# Mutating a minibinder against the putative protease YdeA

The target was the putative protease YdeA, possibly a single domain of it. Its site was a largely polar surface of helices and neighbouring loops, which faced a 63-residue minibinder. All structures and binding outcomes here came from computation, and none was measured.

Target sequence: MPRIALALTEDFADWEPALLIAAARGYLGVDIVTASPDGAPVTSMGGLNVTPDMAYYELDPETIHALVIPGGLIWEKGAAPDFTDLVHRFRTQHRVVAGICAAASALAGTGVLNHVAHTGNSVDSHSKYESYQGAEHYRDQPQAVSDKGIITAPGSAPVTFAAEVLKALDLWGPEAEAEIAVFSAEHR

Starting binder: MKKLTEKQYLARRRDLTARAEFTLQDPIEHGVGDDPEIMAYGIRKAAEAIREIGELDERYRSQ

Co-folded model of the target and the binder:
């Protein structure tokens, strides 16, 4: 049974994980667990109050197949948590790790993007992190990039972000495609 | 000065161990482990994590 952990912060961007978790849980039967840094409630950018299931340190890659990190306004406020330990814990067990928007740059700061193809809001955003050495692997494109279990996306690409996470979990089939691909139609 | 519970100590120790493991193994797994500058960086980061484990163990033992 696949399980996805959503690592939330205060002011997380509601739209970034929304299609993924709704499709995964609602249509595909994927178990979604939520966490915040210390397990305390968080409020999204949109004002939704979330009581998480657990704290980040309780997230266990032996039972969790993907770690998904949305961006949000907390990065602009300079108060985002450091994801390095959490991300390394999941990657040493070869689990899927996905970051979108500011969280893609947070992944750059952990070093996990240094040797894989990836994208994000910009290469400049990633390069602000001292640990980032992956610029030669950055792909300047509007769609999510997936390589070796790492998924990255700009904040404007929640649809391909959702698709690439499901593909990396071997959950991409006709049902998943039908439920996700329609969300691209309004931007033709 | 708040004491670490055993759960907090073991969780922190686990994370530092994963940091050391990741920084050594990631370049090797991605085929760049023969680059001496890449490996020197990874070794330095691993040594930092190992030092932190020692400091954590001492703090927990002595509280």
């Amino acid at each position: 049974m696949p399980r996805i952990a959503l690592a939330l912060t205060e002011d997380f961007a509601d739209w970034e994980p929304a299609l993924l978790i709704a499709a995964a849980r609602g249509y595909l039967g994927v178990d979604i667990v939520t966490a915040s840094p210390d397990g305390a409630p968080v409020t999204s950018m949109g004002g939704l109050n979330v009581t998480p299931d657990m704290a980040y340190y309780e997230l266990d890659p032996e039972t969790i197949h993907a770690l998904v990190i949305p961006g949000g306004l907390i990065w602009e406020k300079g108060a985002a948590p450091d994801f390095t330990d959490l991300v390394h814990r999941f990657r040493t067990q070869h689990r899927v790790v996905a970051g979108i928007c500011a969280a893609a740059s947070a992944l750059a700061g952990t070093g996990v993007l240094n040797h894989v193809a990836h994208t994000g809001n910009s290469v400049d955003s990633h390069s602000k992190y001292e640990s980032y050495q992956g610029a030669e692997h950055y792909r300047d494109q509007p769609q999510a990039v997936s390589d070796k279990g790492i998924i990255t996306a700009p904040g404007s690409a929640p649809v391909t972000f959702a698709a690439e996470v499901l593909k990396a979990l071997d959950l991409w089939g006709p049902e998943a495609e039908a439920e996700i691909a329609v969300f691209s139609a309004e931007h033709r | 000065m708040k004491k670490l519970t055993e759960k907090q100590y073991l969780a922190r120790r686990r994370d530092l161990t994963a940091r050391a493991e990741f920084t050594l193994q990631d370049p090797i797994e991605h085929g760049v482990g023969d680059d001496p500058e890449i490996m020197a960086y990874g070794i330095r980061k691993a040594a930092e994590a190992i030092r932190e484990i020692g400091e954590l163990d001492e703090r927990y033992r002595s509280q």

The binder's first helix ran from target Tyr57, past Asp85 and Arg89, to the loop carrying His115, which a binder loop and the second helix also touched. Each trial mutated the best design so far, called the parent sequence, and was compared with it.

## Along the first helix

Trial 1 put methionine in place of Arg14 and glycine in place of Glu29. The predicted verdict was a severely impaired binder, with no reliable docking. Binder Arg14 had hydrogen-bonded to the backbone of target Tyr57 and rested against target Arg89, while Glu29 had grazed target His94. Methionine cannot donate that bond and glycine tends to loosen helices, so either could have been responsible.

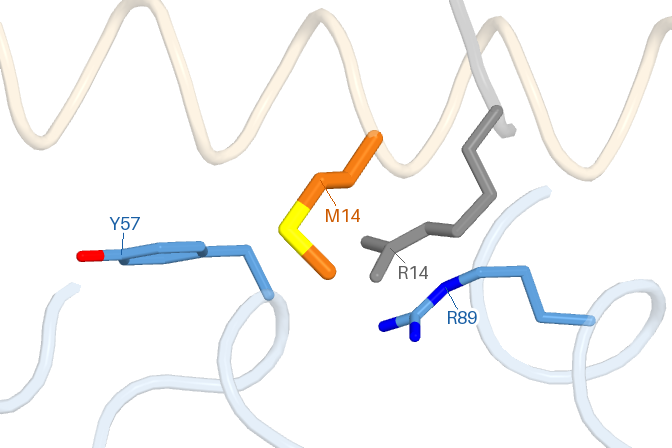
Methionine in place of Arg14 near target Tyr57 and Arg89, with the old side chain gray, the new one orange and target residues blue. Each close-up shows one of several predicted models, with close polar atoms joined by dashes; the text follows the consensus of the predictions, so the two can differ.

Trial 2 put glutamine in place of Glu21 and leucine in place of Asp26. For predicted binding to the target, the pair was very harmful. Glu21 had lain against target Thr92, and Asp26 had brushed target Gly111 and His115. Both mutations removed a negative charge, but the model gave no dependable complex from which to assign blame.

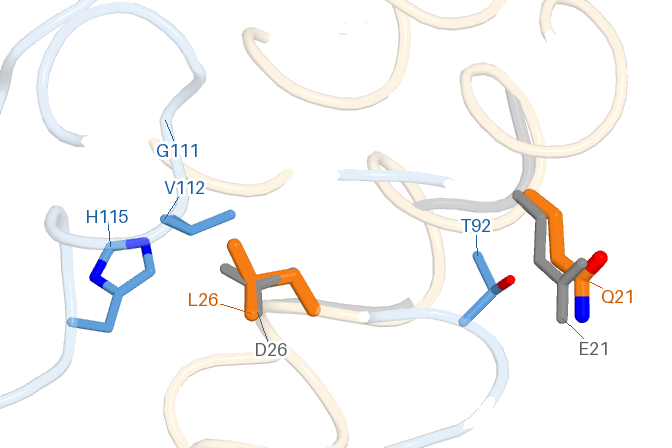
Glutamine in place of Glu21 and leucine in place of Asp26, with target Thr92, Gly111, Val112 and His115.

Trial 3 put asparagine in place of Phe22 and histidine in place of Ile38. As far as modelled binding went, this was strongly detrimental. Phe22 had nestled among target His88, Arg91, Gly111 and Val112, and Ile38, on the second helix, had leaned on target His115. Trading both hydrophobic side chains for polar ones probably explained why the binder no longer docked convincingly.

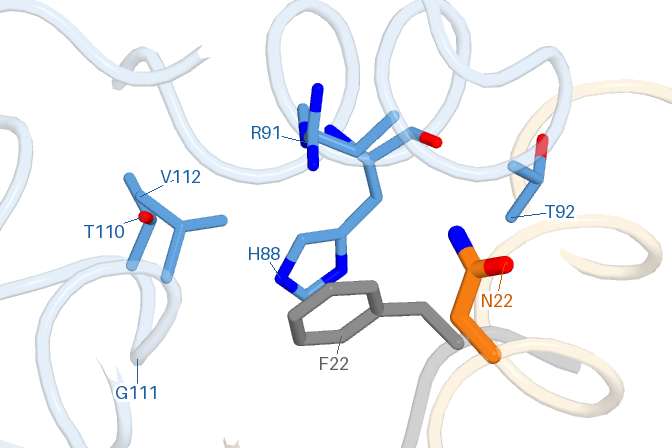
Asparagine in place of Phe22, overlaid on the earlier pose, with target His88, Arg91, Gly111 and Val112.

## Charges around target Asp85

Trial 4 put glycine in place of Arg12 and glutamate in place of Arg19. The computed verdict was a much poorer binder, its placement uncertain. Both arginines had formed salt bridges with target Asp85. The variant gave these up and set an acid where an acid could repel it, though the two mutations' effects could not be separated.

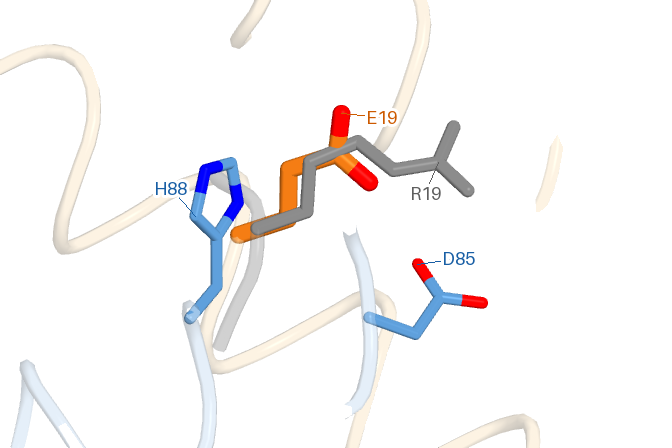
Glutamate in place of Arg19, overlaid on the earlier pose, with target Asp85 and His88.

Trial 5 tested only glutamate in place of Asp15. For predicted binding, it was highly damaging. Asp15 had formed a salt bridge with target Arg89 while pressed against the like-charged target Asp85. Glutamate kept the charge yet yielded no trustworthy pose, suggesting that this tight arrangement had no room for an extra methylene.

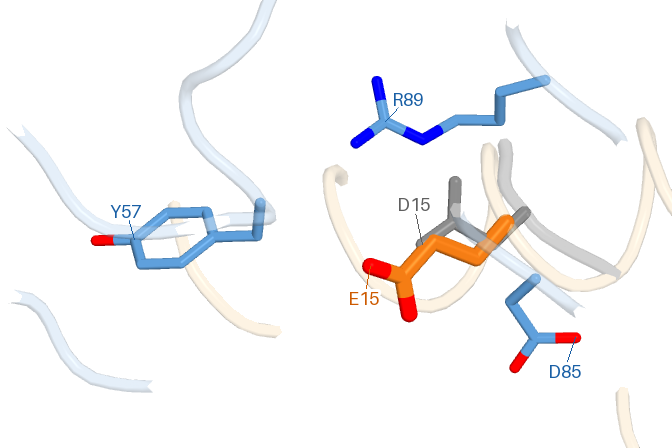
Glutamate in place of Asp15, with target Tyr57, Asp85 and Arg89.

## Packing residues and their surroundings

Trial 6 tested methionine in place of Ile38. As far as computed binding went, it was severely detrimental, and the binder found no settled position. Ile38 had packed against target His115. Since methionine is also hydrophobic, the compact, branched shape of isoleucine seemed to matter.

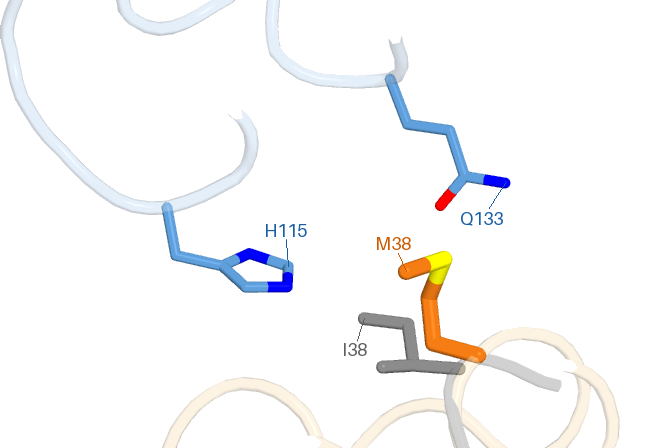
Methionine in place of Ile38, overlaid on the earlier pose, with target His115 and Gln133.

Trial 7 put leucine in place of Phe22 and alanine in place of Glu29. The predicted verdict was a badly impaired binder, without a credible pose. Leucine may have covered the patch between target His88 and Val112 less well than a flat ring, although removing the acid near target His94 could also have contributed.

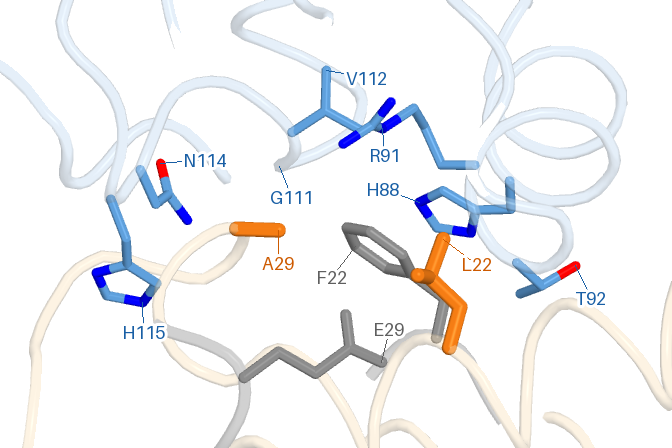
Leucine in place of Phe22 and alanine in place of Glu29, overlaid on the earlier pose, with target His88, Arg91, Val112 and His115.

Trial 8 put phenylalanine in place of Arg14 and alanine in place of Ile38. For modelled binding, this was harmful, and the docking was unreliable. Phenylalanine could not supply the hydrogen bond to target Tyr57, and alanine offered little surface to target His115. Either might have accounted for the decline, and the starting design remained the parent sequence.

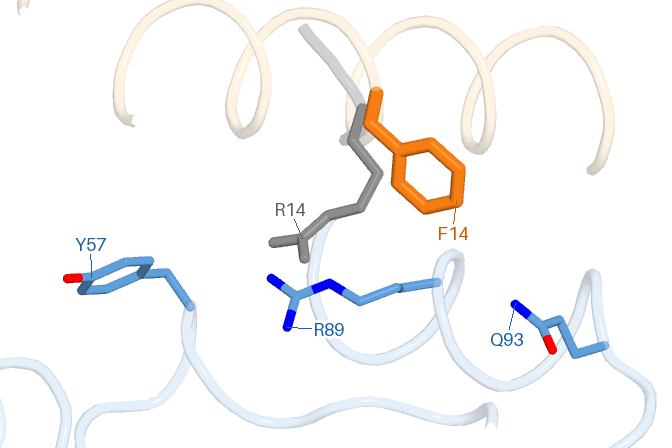
Phenylalanine in place of Arg14, with target Tyr57, Arg89 and Gln93.

## The rim near target His94 and His115

Trial 9 put methionine in place of Leu4 and aspartate in place of Glu29. As far as predicted binding went, the pair was beneficial, and both mutations entered the parent sequence. Position 4, in a loop, made no lasting target contact with either residue, and Asp29 skimmed target His94 as glutamate had. The contacts did not explain the gain.

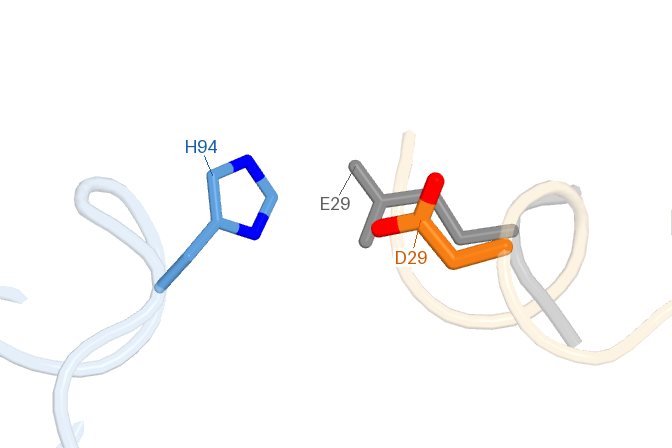
Aspartate in place of Glu29, with target His94.

Trial 10 tested lysine in place of Pro27. The computed verdict was a greatly weakened binder that could not be placed with confidence. Pro27 had only lightly touched target His115, so its role may have been structural: proline restricts the backbone and perhaps shaped this end of the first helix.

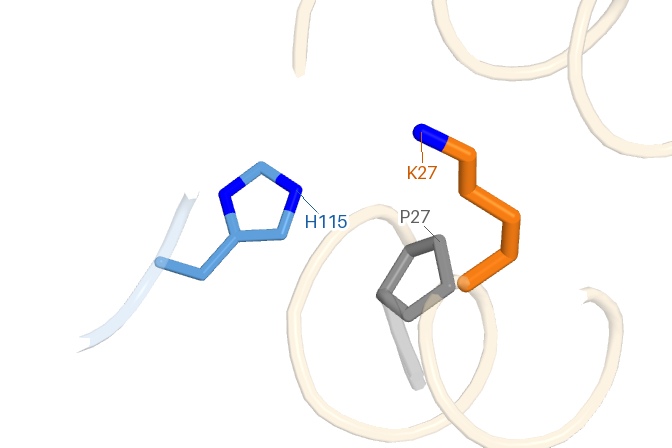
Lysine in place of Pro27, overlaid on the earlier pose, with target His115.

Trial 11 tested asparagine in place of His30, late in the first helix. For predicted binding, it was beneficial, and it was carried forward. Histidine had touched target His115, Val116 and Lys148, whereas asparagine kept only His115. A more compact polar side chain may have fitted this edge better, despite reaching less of the target.

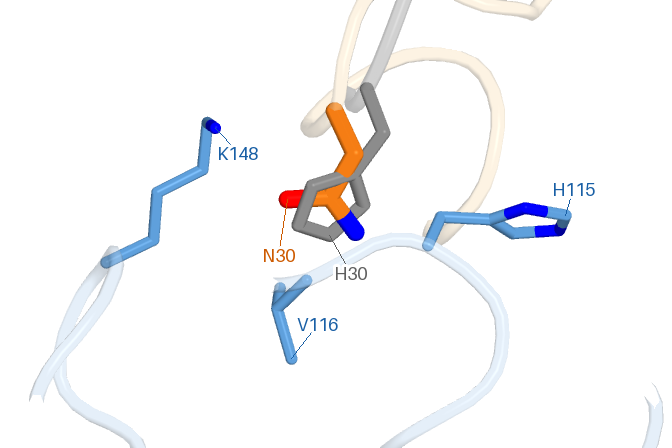
Asparagine in place of His30, with target His115, Val116 and Lys148.

## Polar side chains across the site

Trial 12 put lysine in place of Arg12 and asparagine in place of Asp29. As far as modelled binding went, this was neutral, and neither was kept. In this parent sequence's model, Arg12 only grazed target Asp85, while Asp29 hydrogen-bonded to target His94. Lys12 made a salt bridge with Asp85, but Asn29 merely brushed His94. The changes may have cancelled, or both may have mattered little.

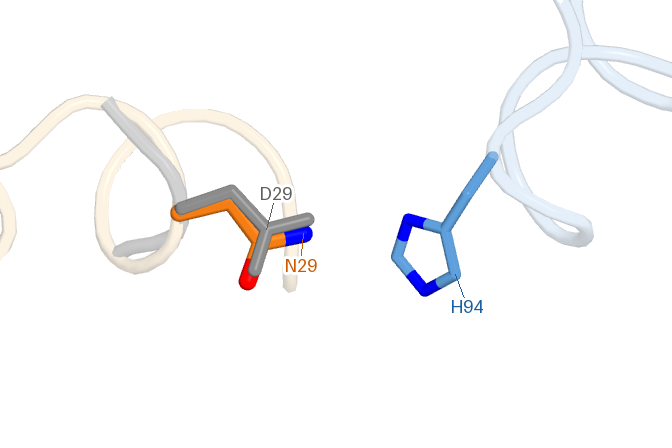
Asparagine in place of Asp29, with target His94.

Trial 13 put threonine in place of Glu21 and glutamine in place of Thr23, on either side of Phe22. The predicted verdict was an improved binder, which became the parent sequence. Thr21 kept the packing against target Thr92, so that contact did not need a charge. Gln23 just reached target His88, where Thr23 had made no consistent target contact. Neither mutation could be credited alone.

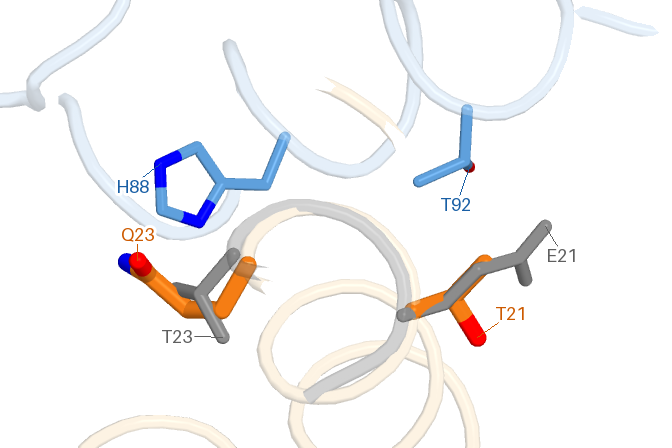
Threonine in place of Glu21 and glutamine in place of Thr23, with target His88 and Thr92.

Trial 14 tested glutamine in place of Arg14. For computed binding, it was harmful. Glutamine lost both the hydrogen bond to the backbone of target Tyr57 and the packing against target Arg89. Arginine's reach and hydrogen-bond donors apparently outweighed the nearby like charge, consistent with the earlier methionine and phenylalanine variants.

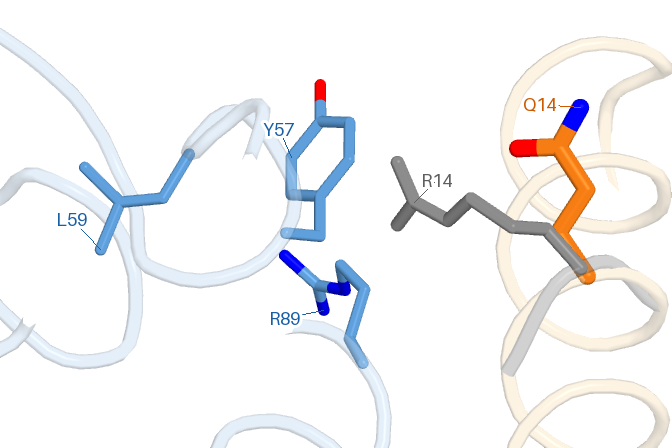
Glutamine in place of Arg14, with target Tyr57, Leu59 and Arg89.

Trial 15 tested alanine in place of Asn30. As far as predicted binding went, it was detrimental. Alanine still touched target His115, and binder Ala18 gained contact with target Arg89, so the contacts offered no clear cause. With asparagine ahead of both histidine and alanine, the position seemed to prefer intermediate size and some polarity.

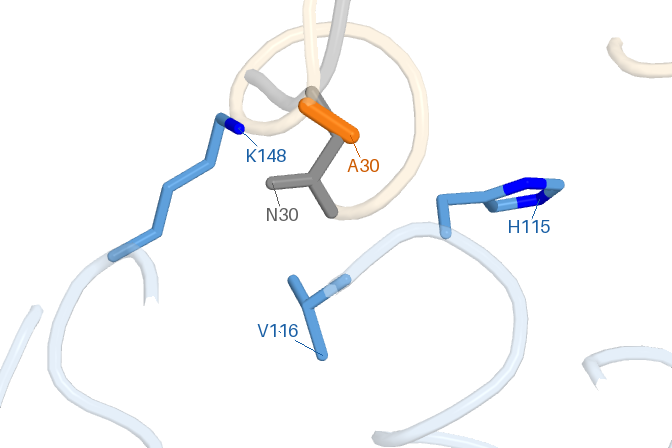
Alanine in place of Asn30, with target His115, Val116 and Lys148.

Trial 16 tested methionine in place of Arg12. The modelled verdict was an equivalent binder, and the parent sequence stayed unchanged. Arg12 had formed a salt bridge with target Asp85, whereas methionine made no lasting contact. That bridge appeared dispensable, which pointed to Glu19 or the helix-loosening glycine as likelier causes of the trial 4 result.

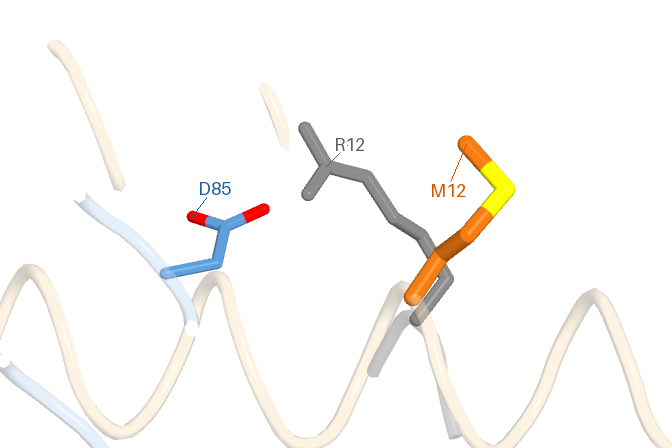
Methionine in place of Arg12, with target Asp85.

## The whole interface

The best design came from trial 13 and carried Met4, Thr21, Gln23, Asp29 and Asn30. It was predicted to bind far better than the starting design, with a confidently modelled interface.

Final binder: MKKMTEKQYLARRRDLTARATFQLQDPIDNGVGDDPEIMAYGIRKAAEAIREIGELDERYRSQ

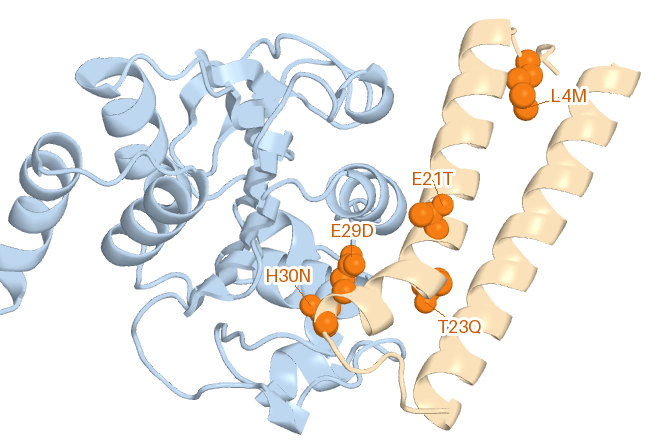
The final complex, with the target pale blue, the binder pale orange and side chains that differ from the start as orange spheres.

The predictions favored keeping the original core: arginine at binder position 14 to reach the backbone of target Tyr57, a short acid at 15 to pair with target Arg89, and branched isoleucine at 38 against target His115. They also supported an aromatic ring at 22 by target His88 and Val112, and a positive charge at 19 for target Asp85, though those positions were only changed alongside others. Binder Lys7 and Val32 added untested contacts with target Tyr57 and His115, respectively.

At the rim, the predictions favored proline at 27 and asparagine at 30. Thr21 with Gln23, and Met4 with Asp29, were supported only as pairs, while position 12 tolerated lysine or methionine. They argued against shortening Arg14, shrinking Asn30 to alanine, or assuming that similar chemistry was safe, since even glutamate at 15 and methionine at 38 sharply weakened predicted binding.